# Side-chain swaps in a minibinder against a Pseudomonadota MFS transporter

The target surface covered by this binder combined exposed hydrophobic side chains, glycine-rich loops with accessible backbone, and scattered charges of both signs. It belongs to a Pseudomonadota protein annotated as an MFS transporter, and the sequence may represent just one domain.

Target: MGTAFEGVSTMNGPPPVDAAAFKNGMRRLAGAVCILTVRKGGMRAGLTATAVMSVSAQPPRLMVCMNRGVFAHDLLEVGGPLCVNVLGADSLGDARRFAGMVDGVIGDERFRRGAWRDGEAGAPVLDDALAAFECRVVEMIPASSHTMVLCEVVGLRTPGADEAAGRSGQPLVYFDGRFASIGEL

Starting binder, 70 residues: LELAIRYVRDQFSNGDLDFDDEVEIEAEYDPDDNRAYFKVERRRPGEEEAKTFYVYYDYDTGRLYLEREE

Backbone model:
């Protein structure tokens, strides 16, 4: 028989962790480094990110998570273009530029270095990406400070053996505040 | 002006990689040249002093320009 307690109600469960603890934990989640690119009218933007997730193969869909306060978000719209450029380790320079880590390189100048071209779906594409997923935005779902952006993949580029000649082929990874790549074992 | 502020802030954001940079922006629109001028102070964790950037957005070109940094 259980113990009688005066006025005890069912607890709602533990409170959420604080933001500092959350950020520290997320740094332990190794992520494949991508550059997300968008275009609307005559404006283009991009940002270095790891918040990319496969959703389904049929139909071919992925999800990205984008801060509502950044300029690239202002260029998003349902039916509009978005490209996920998956970076190889040789593209560290591109990753640093689009993450604001190269002082003095701002705005459209970020696209004037590296192998950027206009993609057929409308968003900028990095020619030497390990994979470039050219997407159309299907749905934009508010999620606190961010928007979850559901995308349908309408174009996909993966370099063939000839195009990859002379490249390591290793992914660019972000872990514990540092860029890295992968090793065996 | 709000869009231009977000555009400038975005240039000093590291996406979802590092949320610890602190960025302060002072902005002023000049109708004589149709530009918004920005003083951007960025402080990174572990750095003793902020770095300052002077940037403008030209509404005629739709582009950002770096004037100088300190």
């Amino acid at each position: 028989m259980g113990t009688a307690f005066e006025g005890v109600s069912t607890m709602n469960g533990p409170p959420p962790v604080d933001a500092a603890a959350f950020k520290n934990g997320m740094r332990r989640l190794a992520g494949a480094v991508c550059i997300l690119t968008v275009r609307k009218g005559g404006m283009r933007a991009g940002l270095t990110a790891t918040a990319v997730m496969s959703v389904s193969a049929q139909p071919p869909r992925l999800m990205v998570c984008m801060n509502r306060g950044v300029f690239a978000h202002d260029l998003l719209e349902v039916g509009g273009p978005l490209c996920v450029n998956v970076l190889g380790a040789d593209s560290l320079g591109d990753a640093r530029r689009f993450a604001g880590m190269v002082d003095g390189v701002i705005g459209d100048e970020r696209f004037r270095r590296g192998a950027w071209r206009d993609g057929e779906a409308g968003a900028p594409v990095l020619d030497d990406a390990l994979a470039a997923f050219e997407c159309r935005v299907v749905e934009m779902i508010p999620a606190s400070s961010h928007t979850m952006v559901l995308c349908e993949v309408v174009g996909l580029r993966t370099p063939g053996a000839d195009e990859a000649a002379g490249r390591s082929g290793q992914p660019l990874v972000y872990f514990d505040g540092r860029f890295a790549s992968i090793g065996e074992l | 002006l709000e869009l231009a502020i977000r555009y400038v802030r975005d240039q000093f954001s590291n996406g979802d990689l590092d949320f610890d940079d602190e960025v302060e922006i002072e902005a002023e629109y000049d109708p004589d040249d149709n530009r918004a001028y920005f003083k951007v102070e960025r402080r990174r964790p572990g750095e003793e002093e902020a770095k300052t950037f002077y940037v403008y957005y030209d509404y005629d070109t739709g582009r950002l320009y770096l004037e100088r940094e300190e």

The binder met this surface with its first helix, the following loop and several strands. All structures and effects on binding here are a prediction model's estimates, and none was measured. Each candidate was built on the best design so far, which I call the reference.

## Candidate 1: K51R and R63P

The swaps were K51R and R63P, and the predicted hold on the target was far looser. In strand 3, binder K51 had formed a salt bridge with target D103, while R63 in strand 4 sat near the like-charged target R112.

The candidate could not be placed reliably, so there were no new contacts to inspect. Arginine keeps the charge, whereas proline removes a backbone NH and suits strands poorly. I would suspect the proline, though neither swap was tested alone. Both were dropped.

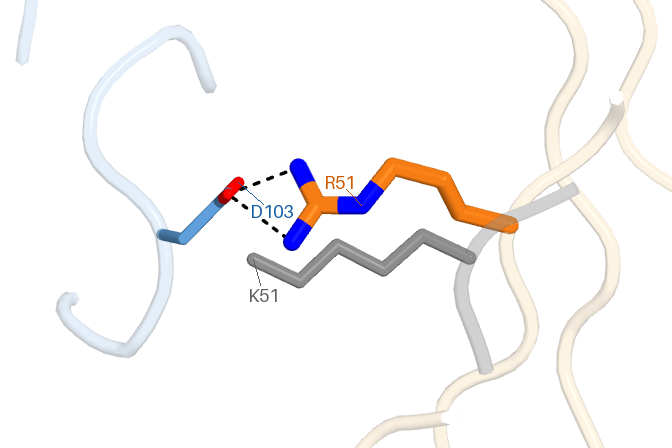
K51R beside target D103, with the old side chain gray, the new one orange and target residues blue. These views use one predicted model apiece and draw its polar contacts as dashes; a bond that most other predictions lack is treated as absent in the text.

## Candidate 2: G15S, G62R and L66M

For predicted binding, G15S, G62R and L66M together were beneficial. In strand 4, binder R62 rested against target M43, which glycine had only grazed. Binder M66 kept leucine's contact with target G104 and also reached I106. In the loop, S15 brushed target N67, where glycine had brushed L47.

Elsewhere, binder D16 gained a hydrogen bond to target H146, and binder L64 settled against target I106. Better coverage of hydrophobic side chains plausibly helped, though no single swap can take the credit. This became the reference.

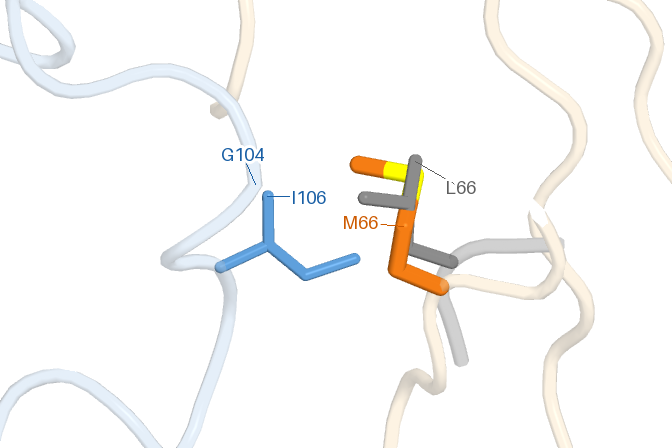
L66M with target G104 and I106.

## Candidate 3: D10Y and F53N

With D10Y and F53N introduced, binding was expected to weaken sharply. In the helix, binder D10 had nestled against target V70 and F71 and hydrogen-bonded to the F71 backbone. Binder F53, in strand 3, had lain against target D103.

No dependable binding mode emerged. Tyrosine may have been too bulky for the aspartate's place, or asparagine may have weakened the sheet. The reference stayed.

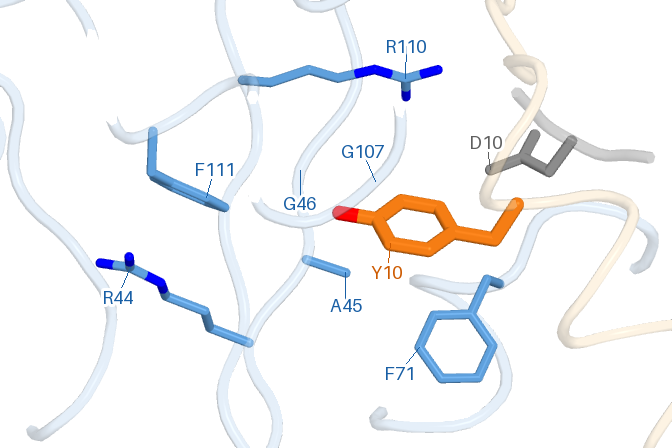
D10Y among target residues including F71, G107 and R110.

## Candidate 4: L3E and Y65R

In the model, L3E and Y65R appeared to leave the binder no better or worse at binding. Near the start of the helix, binder L3 had touched target F71 and D74, while glutamate held on to neither. Position 65 in strand 4 only skimmed target I106 with either side chain.

Binder Y7 and D10 lost their packing against target G107 and F71 respectively, while binder F19 gained some against target G100. Apparently the leucine's contacts were dispensable. Neither swap was kept.

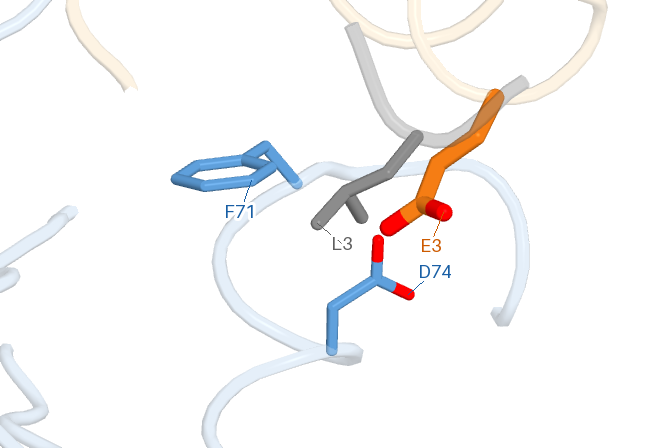
L3E with target F71 and D74.

## Candidate 5: Q11L, D18Y and F19Y

For the Q11L, D18Y and F19Y candidate, the computed verdict was strongly detrimental. Binder Q11, in the helix, had lain against target I106 and hydrogen-bonded to target R110 and the G107 backbone. In the binder loop, D18 had paired with target R27, and F19 had touched target M101.

The new complex was too uncertain to read. Leucine cannot make glutamine's side-chain hydrogen bonds, and tyrosine cannot replace aspartate's charge, so either loss could have mattered. All three swaps were discarded.

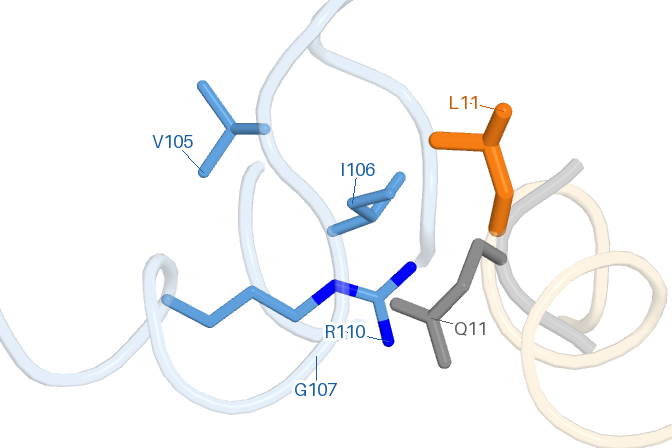
Q11L with target V105, I106, G107 and R110.

## Candidate 6: L3A and Y65F

Set against the reference, the L3A and Y65F candidate was predicted to bind about the same. Alanine gave up leucine's contacts with target F71 and D74, and binder F19 again picked up target G100. Phenylalanine grazed target I106 just as tyrosine had, suggesting that the hydroxyl contributed little. The reference was unchanged.

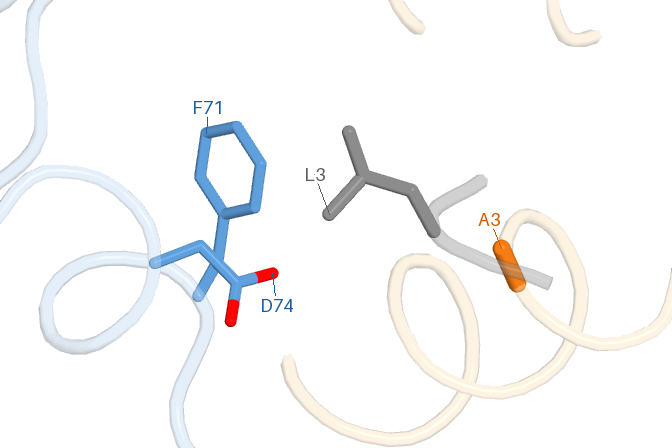
L3A with target F71 and D74.

## Candidate 7: L3M and Y57F

The swaps were L3M and Y57F, and the modelled hold on the target was tighter. Binder M3 stayed on target F71 but let go of D74. In strand 3, F57 packed against target M43, which tyrosine had scarcely reached.

Removing a hydroxyl may have let the ring sit more comfortably beside that greasy side chain. The earlier tolerance at position 3 makes this reading attractive, but the swaps were not separated. Both were carried forward.

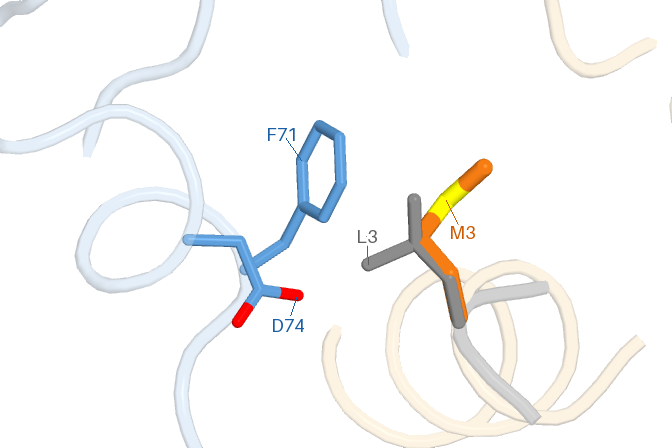
L3M with target F71 and D74.

## Candidate 8: F19S and V23I

For computed binding, F19S with V23I was harmful. Binder F19 had covered target G100 and M101, whereas serine found no lasting partner. Binder R44 also lost its salt bridge to target D103.

Position 23, in strand 1, was out of steady contact before and after. Serine may have been too short to reach the target loop, although an effect of isoleucine on the fold remains possible. The pair was dropped.

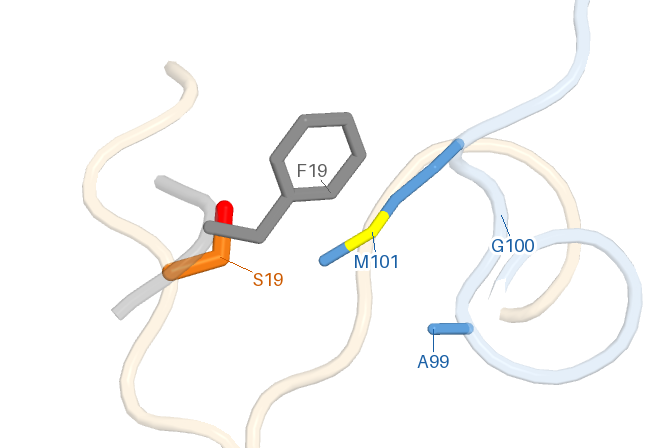
F19S with target A99, G100 and M101.

## Candidate 9: D21N

With D21N introduced, binding was predicted to improve. This loop position had no persistent target contact as either residue, but nearby binder D18 gained packing against target R27. Removing one charge from a very acidic loop might have helped it settle, though the contacts alone do not establish that. N21 joined the reference.

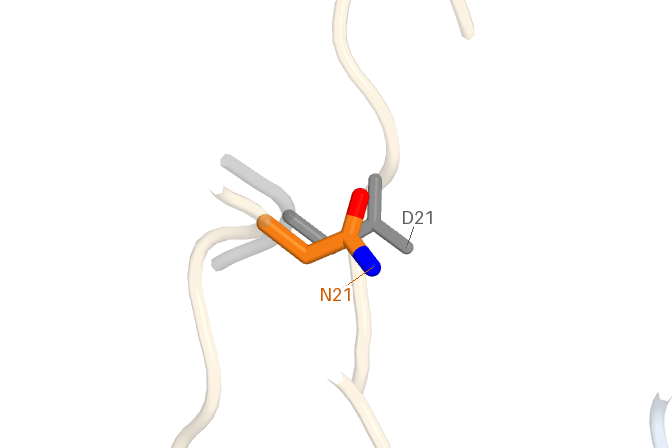
D21N, with no target residue near enough to draw.

## Candidate 10: V8A

In the model, V8A seemed to make the binder neither better nor worse. Neither side chain at this helix position engaged the target. Binder D18 gained a hydrogen bond from its backbone to target R27, without evident benefit. The reference kept valine.

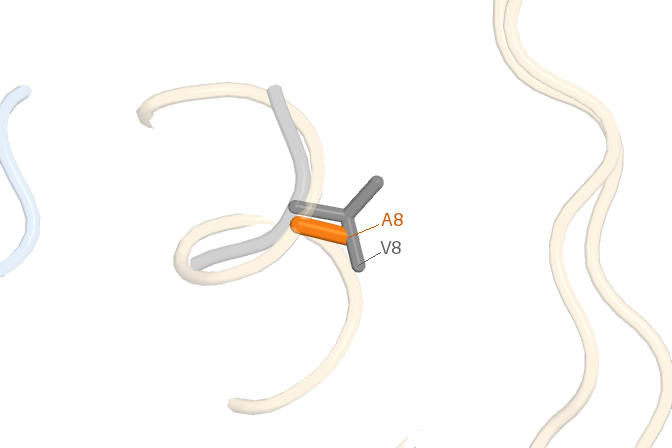
V8A, with no target residue close enough to show.

## Candidate 11: E41R

The computed verdict on E41R was that it was inconsequential. This strand 2 position had no stable target partner with either charge, which probably explains why the reversal mattered so little. It was not adopted.

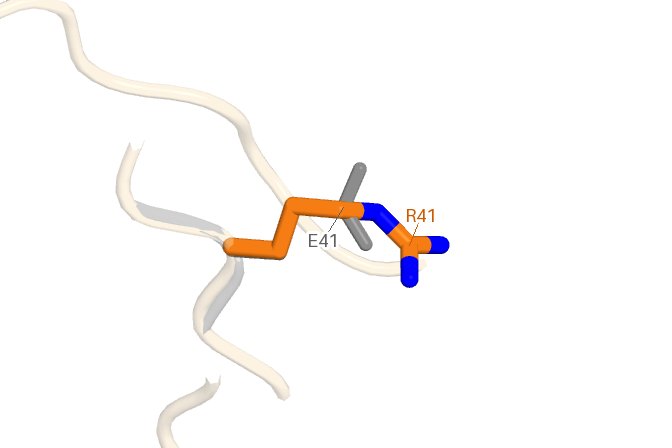
E41R, with no target residue within drawing range.

## Candidate 12: S15R, F53Y and Y65R

Compared with the reference, the S15R, F53Y and Y65R candidate was predicted to bind more weakly. Binder S15 had only brushed target K23 and N67, while arginine lay against N67 and G69. Binder Y53 kept the ring contact with target D103 and added a hydrogen bond. Position 65 still hardly reached target I106.

Further contacts appeared through binder R6, D10 and R42, but binder D18 lost its packing against target R27, and binder D20 its salt bridge to target K23. Disturbing the loop may have outweighed the gains, a reminder that added contacts need not help. The swaps were set aside.

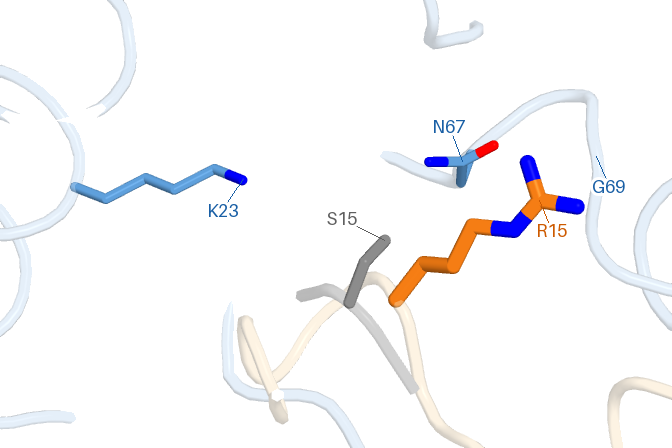
S15R with target K23, N67 and G69.

## Candidate 13: D18E, F19Y and L64Y

Here the swaps were D18E, F19Y and L64Y, and the predicted hold was much looser. Binder E18 touched target K23 instead of forming aspartate's salt bridge with R27. Binder Y19 lost phenylalanine's contacts with target G100 and M101, and Y64 in strand 4 lost leucine's with target I106.

The helix also shed packing against target F71 and M43, although binder R44 gained a hydrogen bond to the target M101 backbone. All three side chains grew, so together they may have nudged the binder out of position. None was kept.

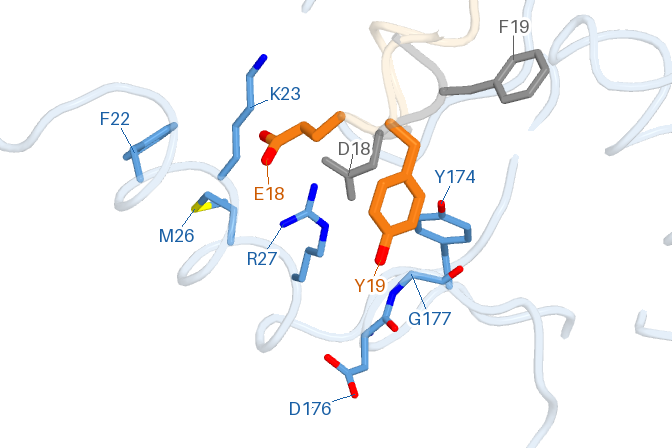
D18E and F19Y with target residues including K23, R27 and Y174.

## Candidate 14: D10L, D16T and R42N

For modelled binding, D10L, D16T and R42N together were very harmful. Binder D10 had hydrogen-bonded to the target F71 backbone, loop residue D16 had bonded to target H146, and R42 in strand 2 had paired with target D103.

No trustworthy placement remained. Like tyrosine earlier, leucine removed the carboxylate at position 10, which suggests that group mattered, but both came with other swaps. The reference stood.

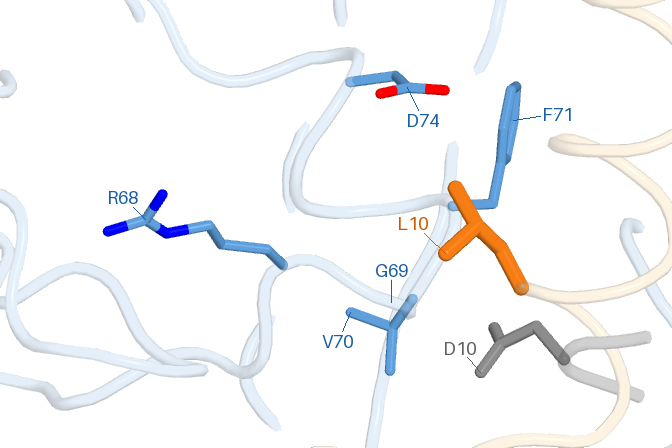
D10L with target residues including V70, F71 and D74.

## Candidate 15: V8A, F19N and V55A

With V8A, F19N and V55A introduced, binding was expected to improve. Binder N19 kept contact with target M101 and hydrogen-bonded to the target backbone at A99 and G100, which phenylalanine's ring could not do. In strand 3, A55 largely gave up valine's contact with target I106, and A8 remained out of contact. Binder R63 gained a hydrogen bond to the target G42 backbone.

V8A alone had been neutral, which points toward the other swaps without separating them. Asparagine plausibly offered the reach that serine lacked without tyrosine's bulk. All three were carried forward.

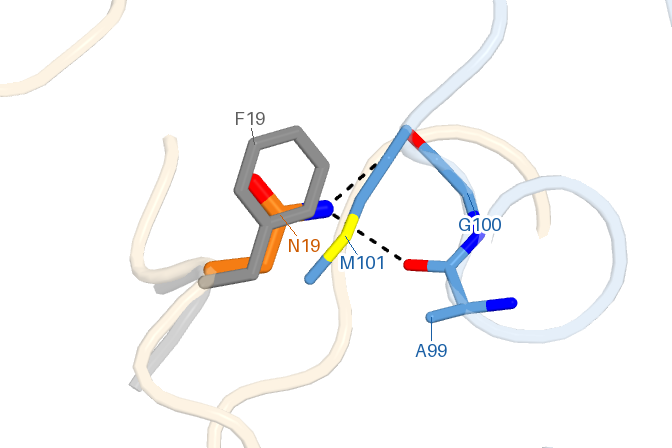
F19N with target A99, G100 and M101.

## Candidate 16: Q11D, L17H and R63E

In the model, Q11D, L17H and R63E appeared to leave the binder far worse at binding. Binder Q11 had engaged target I106, G107 and R110, and loop residue L17 had rested on target T48 and Y174. Binder R63, though near target R112, had formed a salt bridge with target D108.

No credible complex resulted. Aspartate may have been too short, histidine too polar, or glutamate repelled by target D108. The swaps were rejected.

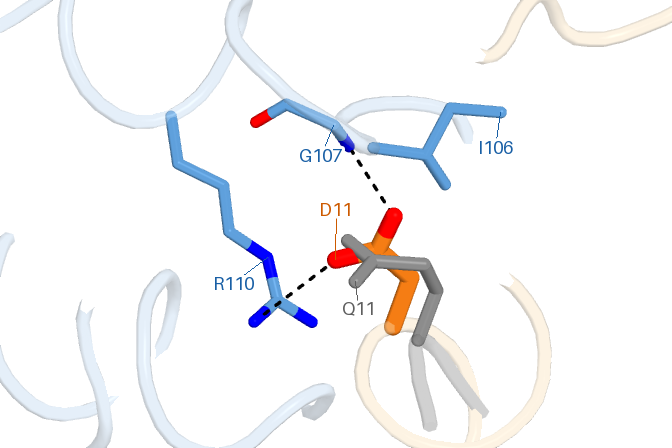
Q11D with target I106, G107 and R110.

## The resulting design

Candidate 15 was the best overall, with a confidently modelled interface and far better predicted binding than the start. It carried L3M, V8A, G15S, F19N, D21N, V55A, Y57F, G62R and L66M.

Final binder: LEMAIRYARDQFSNSDLDNDNEVEIEAEYDPDDNRAYFKVERRRPGEEEAKTFYAYFDYDTRRLYMEREE

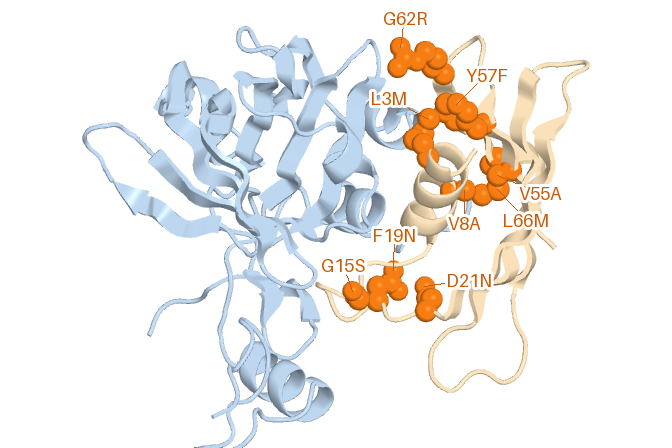
The whole final complex, with the target pale blue, the binder pale orange and side chains that differ from the start as orange spheres.

## What this target wants from a binder

The predictions favored a helix with aromatic Y7 against target M43 and F71, and with D10 and Q11 bonding to target backbone. In the binder loop, they favored D16 at target H146, hydrophobic L17 on target T48 and Y174, aspartates 18 and 20 facing target R27 and K23, and a small amide at 19.

On the strands, the preferred design covered target M43 with F57 and R62, and target I106 with aliphatic L64 and M66. Positive side chains at binder 42, 44 and 51 met target D103, and binder R63 met target D108.

Binder positions 3, 8 and 41 looked tolerant. Although the evidence came from combined swaps, the predictions argued against replacing D10 or Q11, enlarging the residues at 18, 19 and 64, or putting proline or an acid at 63.